Mutating a nanobody against a CopC domain-containing protein

The target was a CopC domain-containing protein from Mycobacteriaceae: MRAIVLLAQSAALDQAGTVHALGLGWTASSTPVPQHALVIFVEVEWSELNTSFPIRAELVDSDGVRVAHTEHGVIKAKHKPVHPEGTPVTIPFTATIPPLKLVAGQRYQWRVSIDDEMHEDWLAGFTVTDEN

The starting nanobody, numbered sequentially along the chain, was: EVQLVESGGGLVKPGGSLRLSCAASGFTSSYGARAWFRQAPGKEREFVSAIKSSGRTHYADSVKGRFTISRDNAKNSLYLQMNSLRAEDTAVYYCARIYGSRGRFPVEDVDYWGQGTLVTVSS

Predicted starting complex, target first:
Amino acid sequence: MRAIVLLAQSAALDQAGTVHALGLGWTASSTPVPQHALVIFVEVEWSELNTSFPIRAELVDSDGVRVAHTEHGVIKAKHKPVHPEGTPVTIPFTATIPPLKLVAGQRYQWRVSIDDEMHEDWLAGFTVTDEN
Amino acid sequence: EVQLVESGGGLVKPGGSLRLSCAASGFTSSYGARAWFRQAPGKEREFVSAIKSSGRTHYADSVKGRFTISRDNAKNSLYLQMNSLRAEDTAVYYCARIYGSRGRFPVEDVDYWGQGTLVTVSS
Repeated sequence: MRAIVLLAQSAALDQAGTVHALGLGWTASSTPVPQHALVIFVEVEWSELNTSFPIRAELVDSDGVRVAHTEHGVIKAKHKPVHPEGTPVTIPFTATIPPLKLVAGQRYQWRVSIDDEMHEDWLAGFTVTDEN
Repeated sequence: EVQLVESGGGLVKPGGSLRLSCAASGFTSSYGARAWFRQAPGKEREFVSAIKSSGRTHYADSVKGRFTISRDNAKNSLYLQMNSLRAEDTAVYYCARIYGSRGRFPVEDVDYWGQGTLVTVSS
């Protein structure tokens, strides 16, 4: 299973299951960190289709200590009628994160786990620079 | 307060069977991999089997085909059916909960441990 984790200022899925995102790629903010979004693309193998995968996101500080509440979700990887047999499917997941009071001068990472699995590259980091 | 409590250990002859149970209480979510580990006398604690939140199962090579992990989410229970038991299966068996593993279920990835139940396989 492969995944890409991105930070955006905002994101939403449309009815076709395509992500619309504004402000991708921010890496620094004042505190409180304003409302933002996680955008996660999960590549699901053919053998894993028609299953549901729990997804979790936890905010950690530079010491790996959990400092903000976990976002929970479920990825439903369904077979699409026109999808070629044996090829992987990319499933988008988005989460809107409410404003967060964090410590100025600190670095943070959103770390993602999918079906209780984590990888060192399933993360999105940012720095909190100042108080607002 | 979260707790994991194992039961069903005991003495059994080689070739015999046992079924271990693990009752979970105090957990606010049913998410997380559930696993069995074991520690033989004088050995390091080792992975036996896991079942992920999706229901996908994993087994150590030494137990594959002989042991079966299962769960009942409604009862917050985890099971290990152990068949064709051998003397080398003698160990204390531990129930575990794991919220994220970097692969082969290293002991360091375990978030919660049970107290253990002893299994002795002897003639």

Every structure, gain, loss and neutral result here was estimated by computation, not measured.

The first candidate changed R to N at position 102, in the binder's CDR3, and was far more likely to bind, by the model. The arginine had rested against target M118, whereas the asparagine made a backbone hydrogen bond to target E117. Binder Y99 also settled against target S113, D116 and M118, while CDR1 gave up contacts with target P54 and D116. The shorter side chain may have let CDR3 seat better. This candidate became the parent.

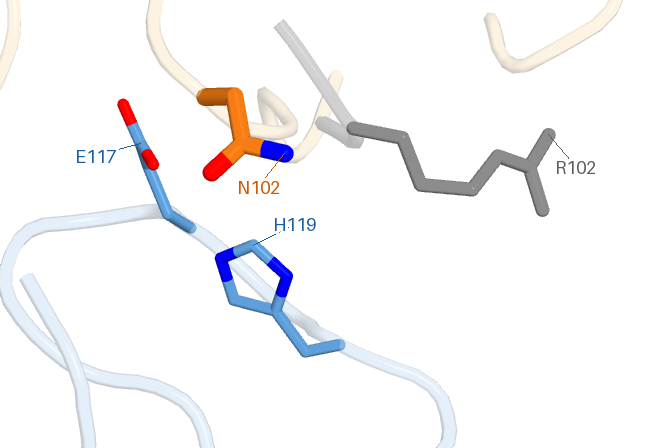
R102N near target E117 and H119, with the old binder laid onto the new pose, the old side chain gray, the new one orange and target residues blue. Only one of the repeated predictions is pictured each time, with dashes for its possible hydrogen bonds; some don't hold up in repeat predictions, and the text doesn't count them.

Changing G to D at position 32, in CDR1, was predicted to be severely damaging. The glycine had only grazed target D116, and with aspartate the binder could not be placed reliably. Charge repulsion and crowding were both plausible causes.

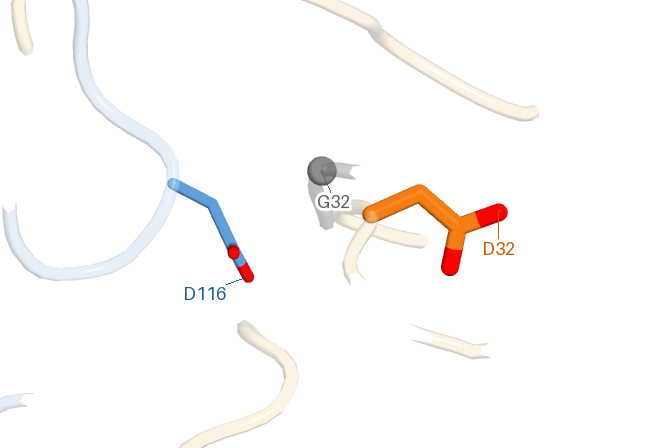
G32D beside target D116.

With G to K at the same position, the model again found the binder much less likely to bind. The lysine formed no salt bridge with target D116. Although new contacts appeared elsewhere, binder S53 came away from target P54, and binder S54 lost its backbone hydrogen bond to target D115. Since both charges failed, glycine's small size or backbone freedom was probably what mattered. The parent kept G32.

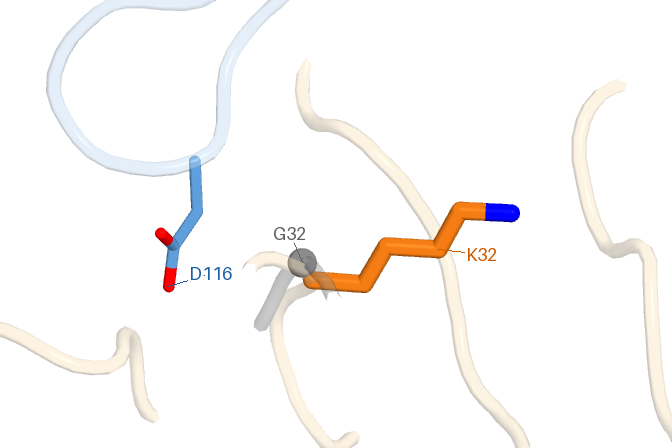
G32K beside target D116.

In CDR2, S to R at position 54 was predicted to be damaging. The serine had hydrogen bonded to target D115 through both backbone and side chain. Arginine instead formed salt bridges with target E48 and D115, hydrogen bonded to T51 and lay against F53. However, binder K52 and S53 lost their packing on target D115 and P54, respectively. The new salt bridges apparently did not make up for the close fit that serine allowed, and the mutation was dropped.

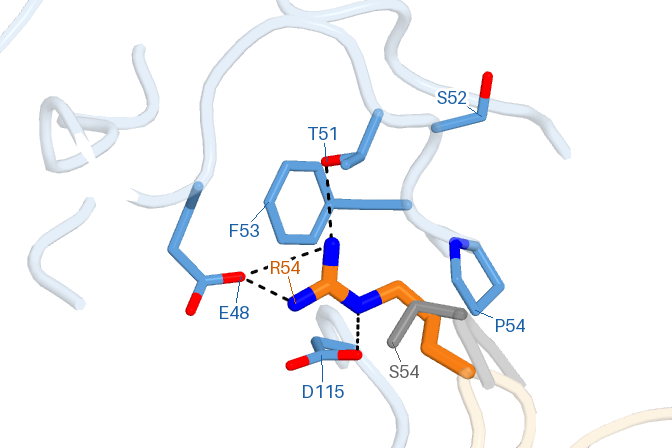
S54R among target E48, T51, F53, P54 and D115.

Swapping Y to R at position 99, in CDR3, was predicted to be tolerated. The tyrosine had lain across target S113, D116, E117 and M118. Arginine kept the packing on D116 and M118 and added a salt bridge to target E58, but it also approached the positive target residues R56 and R66. Attraction and repulsion may have roughly cancelled, and Y99 stayed.

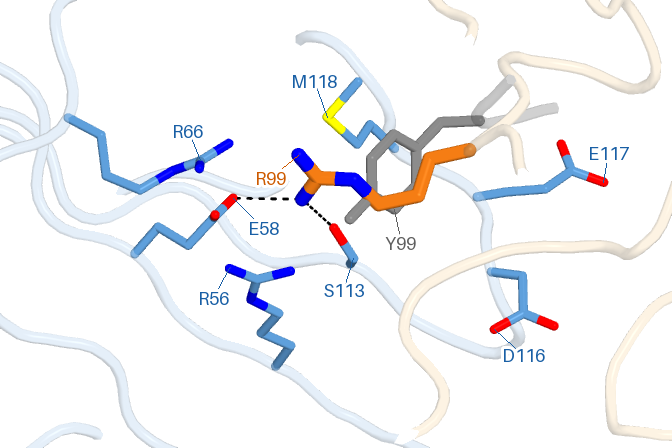
Y99R with target R56, E58, R66, S113 and D116 to M118.

Going from N to G at position 102 left the binder less likely to bind, by the model. The backbone hydrogen bond to target E117 survived, so the contacts did not explain the decline. Glycine may have made the loop too flexible. The parent retained asparagine.

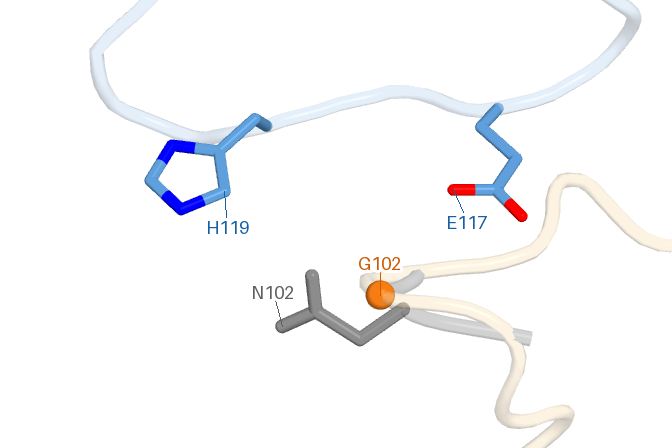
N102G near target E117 and H119.

The mutation of A to L at position 33, in CDR1, was predicted to be highly damaging and was discarded. Alanine had been in marginal contact with target D116, and the leucine candidate had no dependable binding pose. There was probably too little room for a larger side chain.

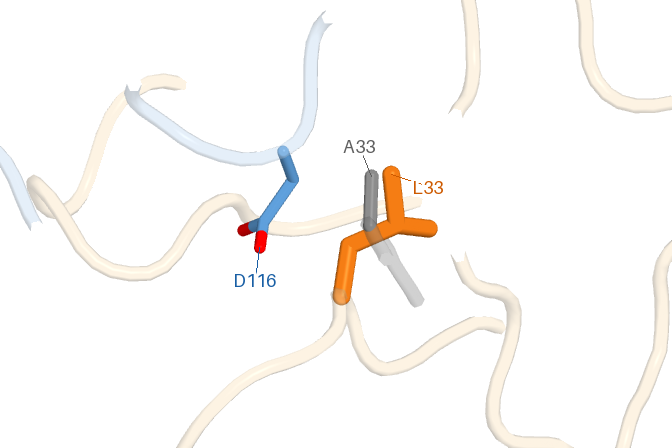
A33L beside target D116.

At the end of CDR3, Y to V at position 112 made binding less likely in the model. Neither residue held a steady contact with the target, and CDR1 even gained contacts with target R56 and D116, so the interface offered no clear explanation. The tyrosine, which was kept, may have helped support the loop.

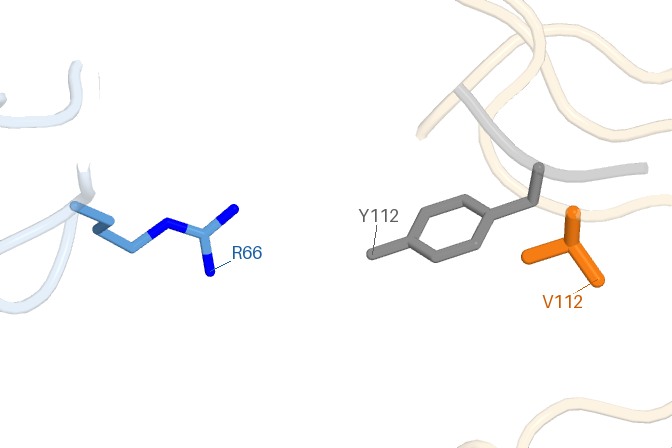
Y112V with target R66.

Changing I to T at position 98, in CDR3, was predicted to be damaging. Isoleucine had just brushed target D116, and threonine made no lasting contact. Binder N102 lost its backbone hydrogen bond to target E117, although binder Y31, G32 and Y99 gained contacts. A smaller, more polar residue may have braced CDR3 less well, and the parent stood.

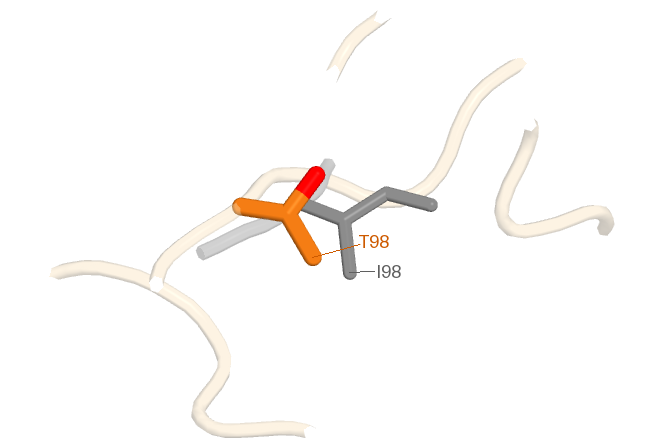
I98T, with no target residue close enough to draw.

The candidate with S to Y at position 101, in CDR3, was more likely to bind, by the model. Serine had scarcely reached target E117, M118 and H119, whereas tyrosine packed against M118 and E120. Binder Y99 gained packing and a hydrogen bond with target R56, and binder S53 gained a backbone hydrogen bond to target D115, though the one from binder N102 to target E117 was lost. The broad ring likely covered the methionine and the nonpolar part of the glutamate as serine could not. This became the parent, carrying both N102 and Y101.

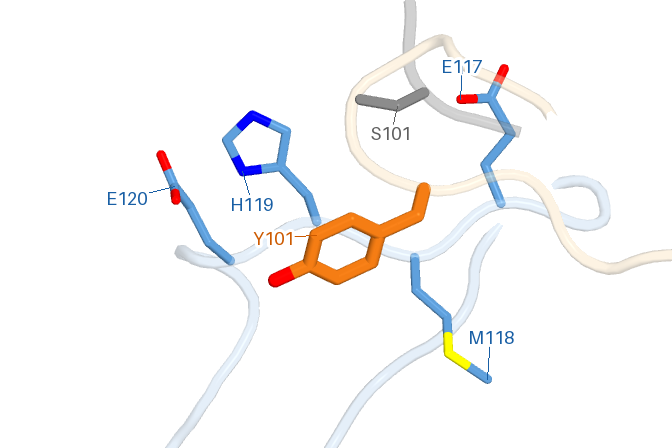
S101Y with target E117, M118, H119 and E120.

On that parent, Y to F at position 99 was predicted to be neutral and was not adopted. Removing the hydroxyl cost the hydrogen bond to target R56, but the ring still lay against target R56, S113, D116 and M118. Together with the arginine result, this suggested that packing over D116 and M118 mattered more than the hydroxyl.

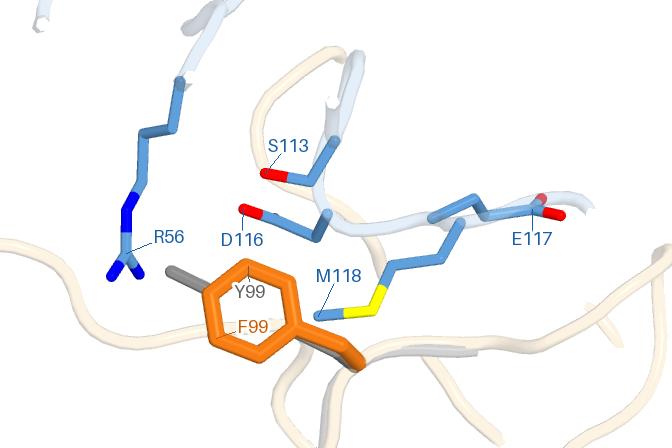
Y99F with target R56, S113 and D116 to M118.

With I to L at position 98, the binder was about as likely to bind as the parent, by the model. Both residues only skimmed target D116. Given the decline with threonine, the position seemed to need hydrophobic bulk more than an exact shape. Isoleucine remained.

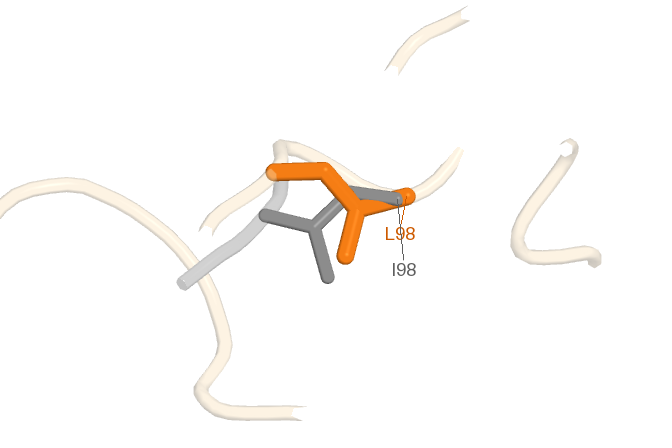
I98L, with no target residue near enough to show.

Mutating A to H at position 33 made the binder far less likely to bind, according to the model. Alanine had sat at the edge of target D116, and histidine, like leucine, left no trustworthy pose. The failure of both a polar ring and a hydrophobic chain pointed to a size limit, and A33 stayed.

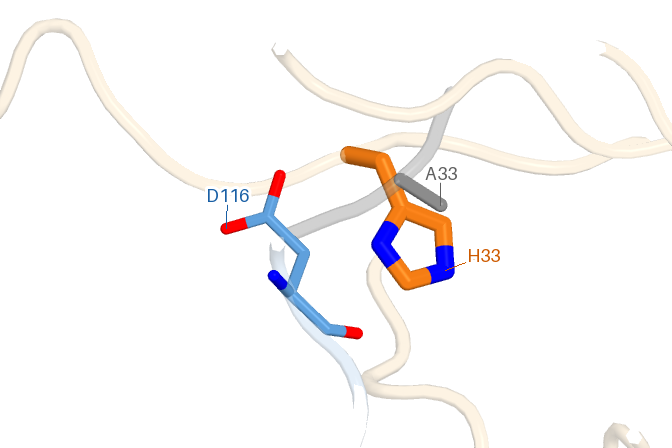
A33H beside target D116.

In CDR1, Y to R at position 31 was predicted to be tolerated. Tyrosine had hardly touched target R56. Arginine packed against it but brought like charges together, perhaps offsetting any benefit. The parent was unchanged.

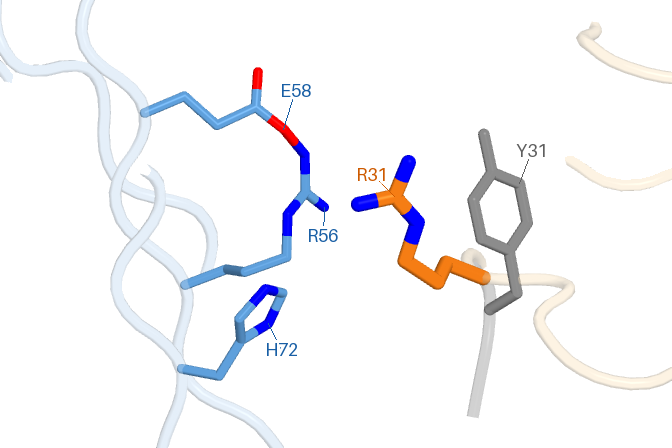
Y31R with target R56, E58 and H72.

Changing G to K at position 100, in CDR3, was predicted to be strongly damaging and was rejected. The glycine backbone had hydrogen bonded to the backbones of target D116 and M118. With lysine, the pose shifted and the M118 bond disappeared. Binder Y99 also lost its hold on target R56, and binder S53 lost its backbone bond to target D115. Such close pairing of main chains probably left no space for a long side chain, even one opposite in charge to this acidic loop.

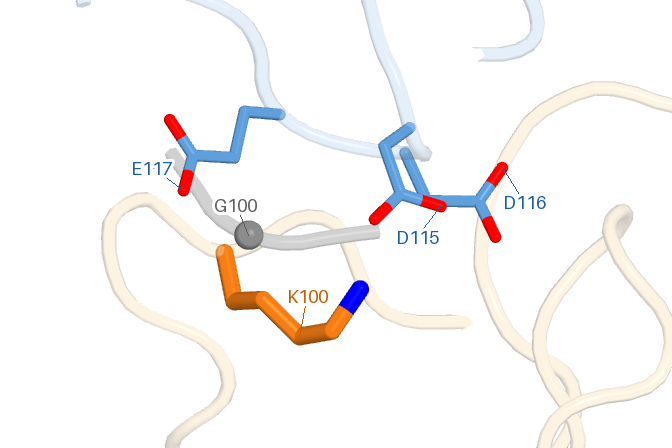
G100K with target D115, D116 and E117.

The best design overall combined S to Y at position 101 with R to N at position 102: EVQLVESGGGLVKPGGSLRLSCAASGFTSSYGARAWFRQAPGKEREFVSAIKSSGRTHYADSVKGRFTISRDNAKNSLYLQMNSLRAEDTAVYYCARIYGYNGRFPVEDVDYWGQGTLVTVSS

By the model, it was far more likely to bind than the starting nanobody, and its interface was predicted with moderate confidence.

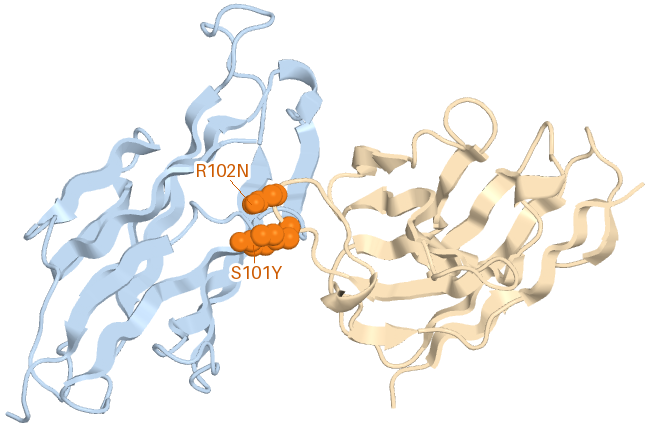
The whole final complex, with the target pale blue, the binder pale orange and side chains that differ from the start as orange spheres.

The predictions favored a binder whose CDR2 and CDR3 fitted closely around the target's acidic loop from D115 to E120. In the binder's CDR2, K52 formed salt bridges with target D115 and E117, and binder R56 paired with target E48. The small, polar S53 and S54 hydrogen bonded to target D115 and D116. Of these CDR2 positions only 54 was varied, and serine did better than arginine.

In the binder's CDR3, the preferred pattern was a hydrophobic residue at 98, a large side chain at 99 to cover target D116 and M118, glycine at 100 for backbone pairing, and tyrosine at 101 against target M118 and E120. Asparagine was favored at 102, where in the best design it paired with the backbone of target M118, packed against H119 and E120, and hydrogen bonded to the E120 backbone.

The predictions argued against enlarging binder G32, A33, S54 or G100, and against trimming I98, N102 or Y112. Adding positive charge brought no predicted gain anywhere it was tried, despite the acidic site, so close fit appeared to matter more than extra charge.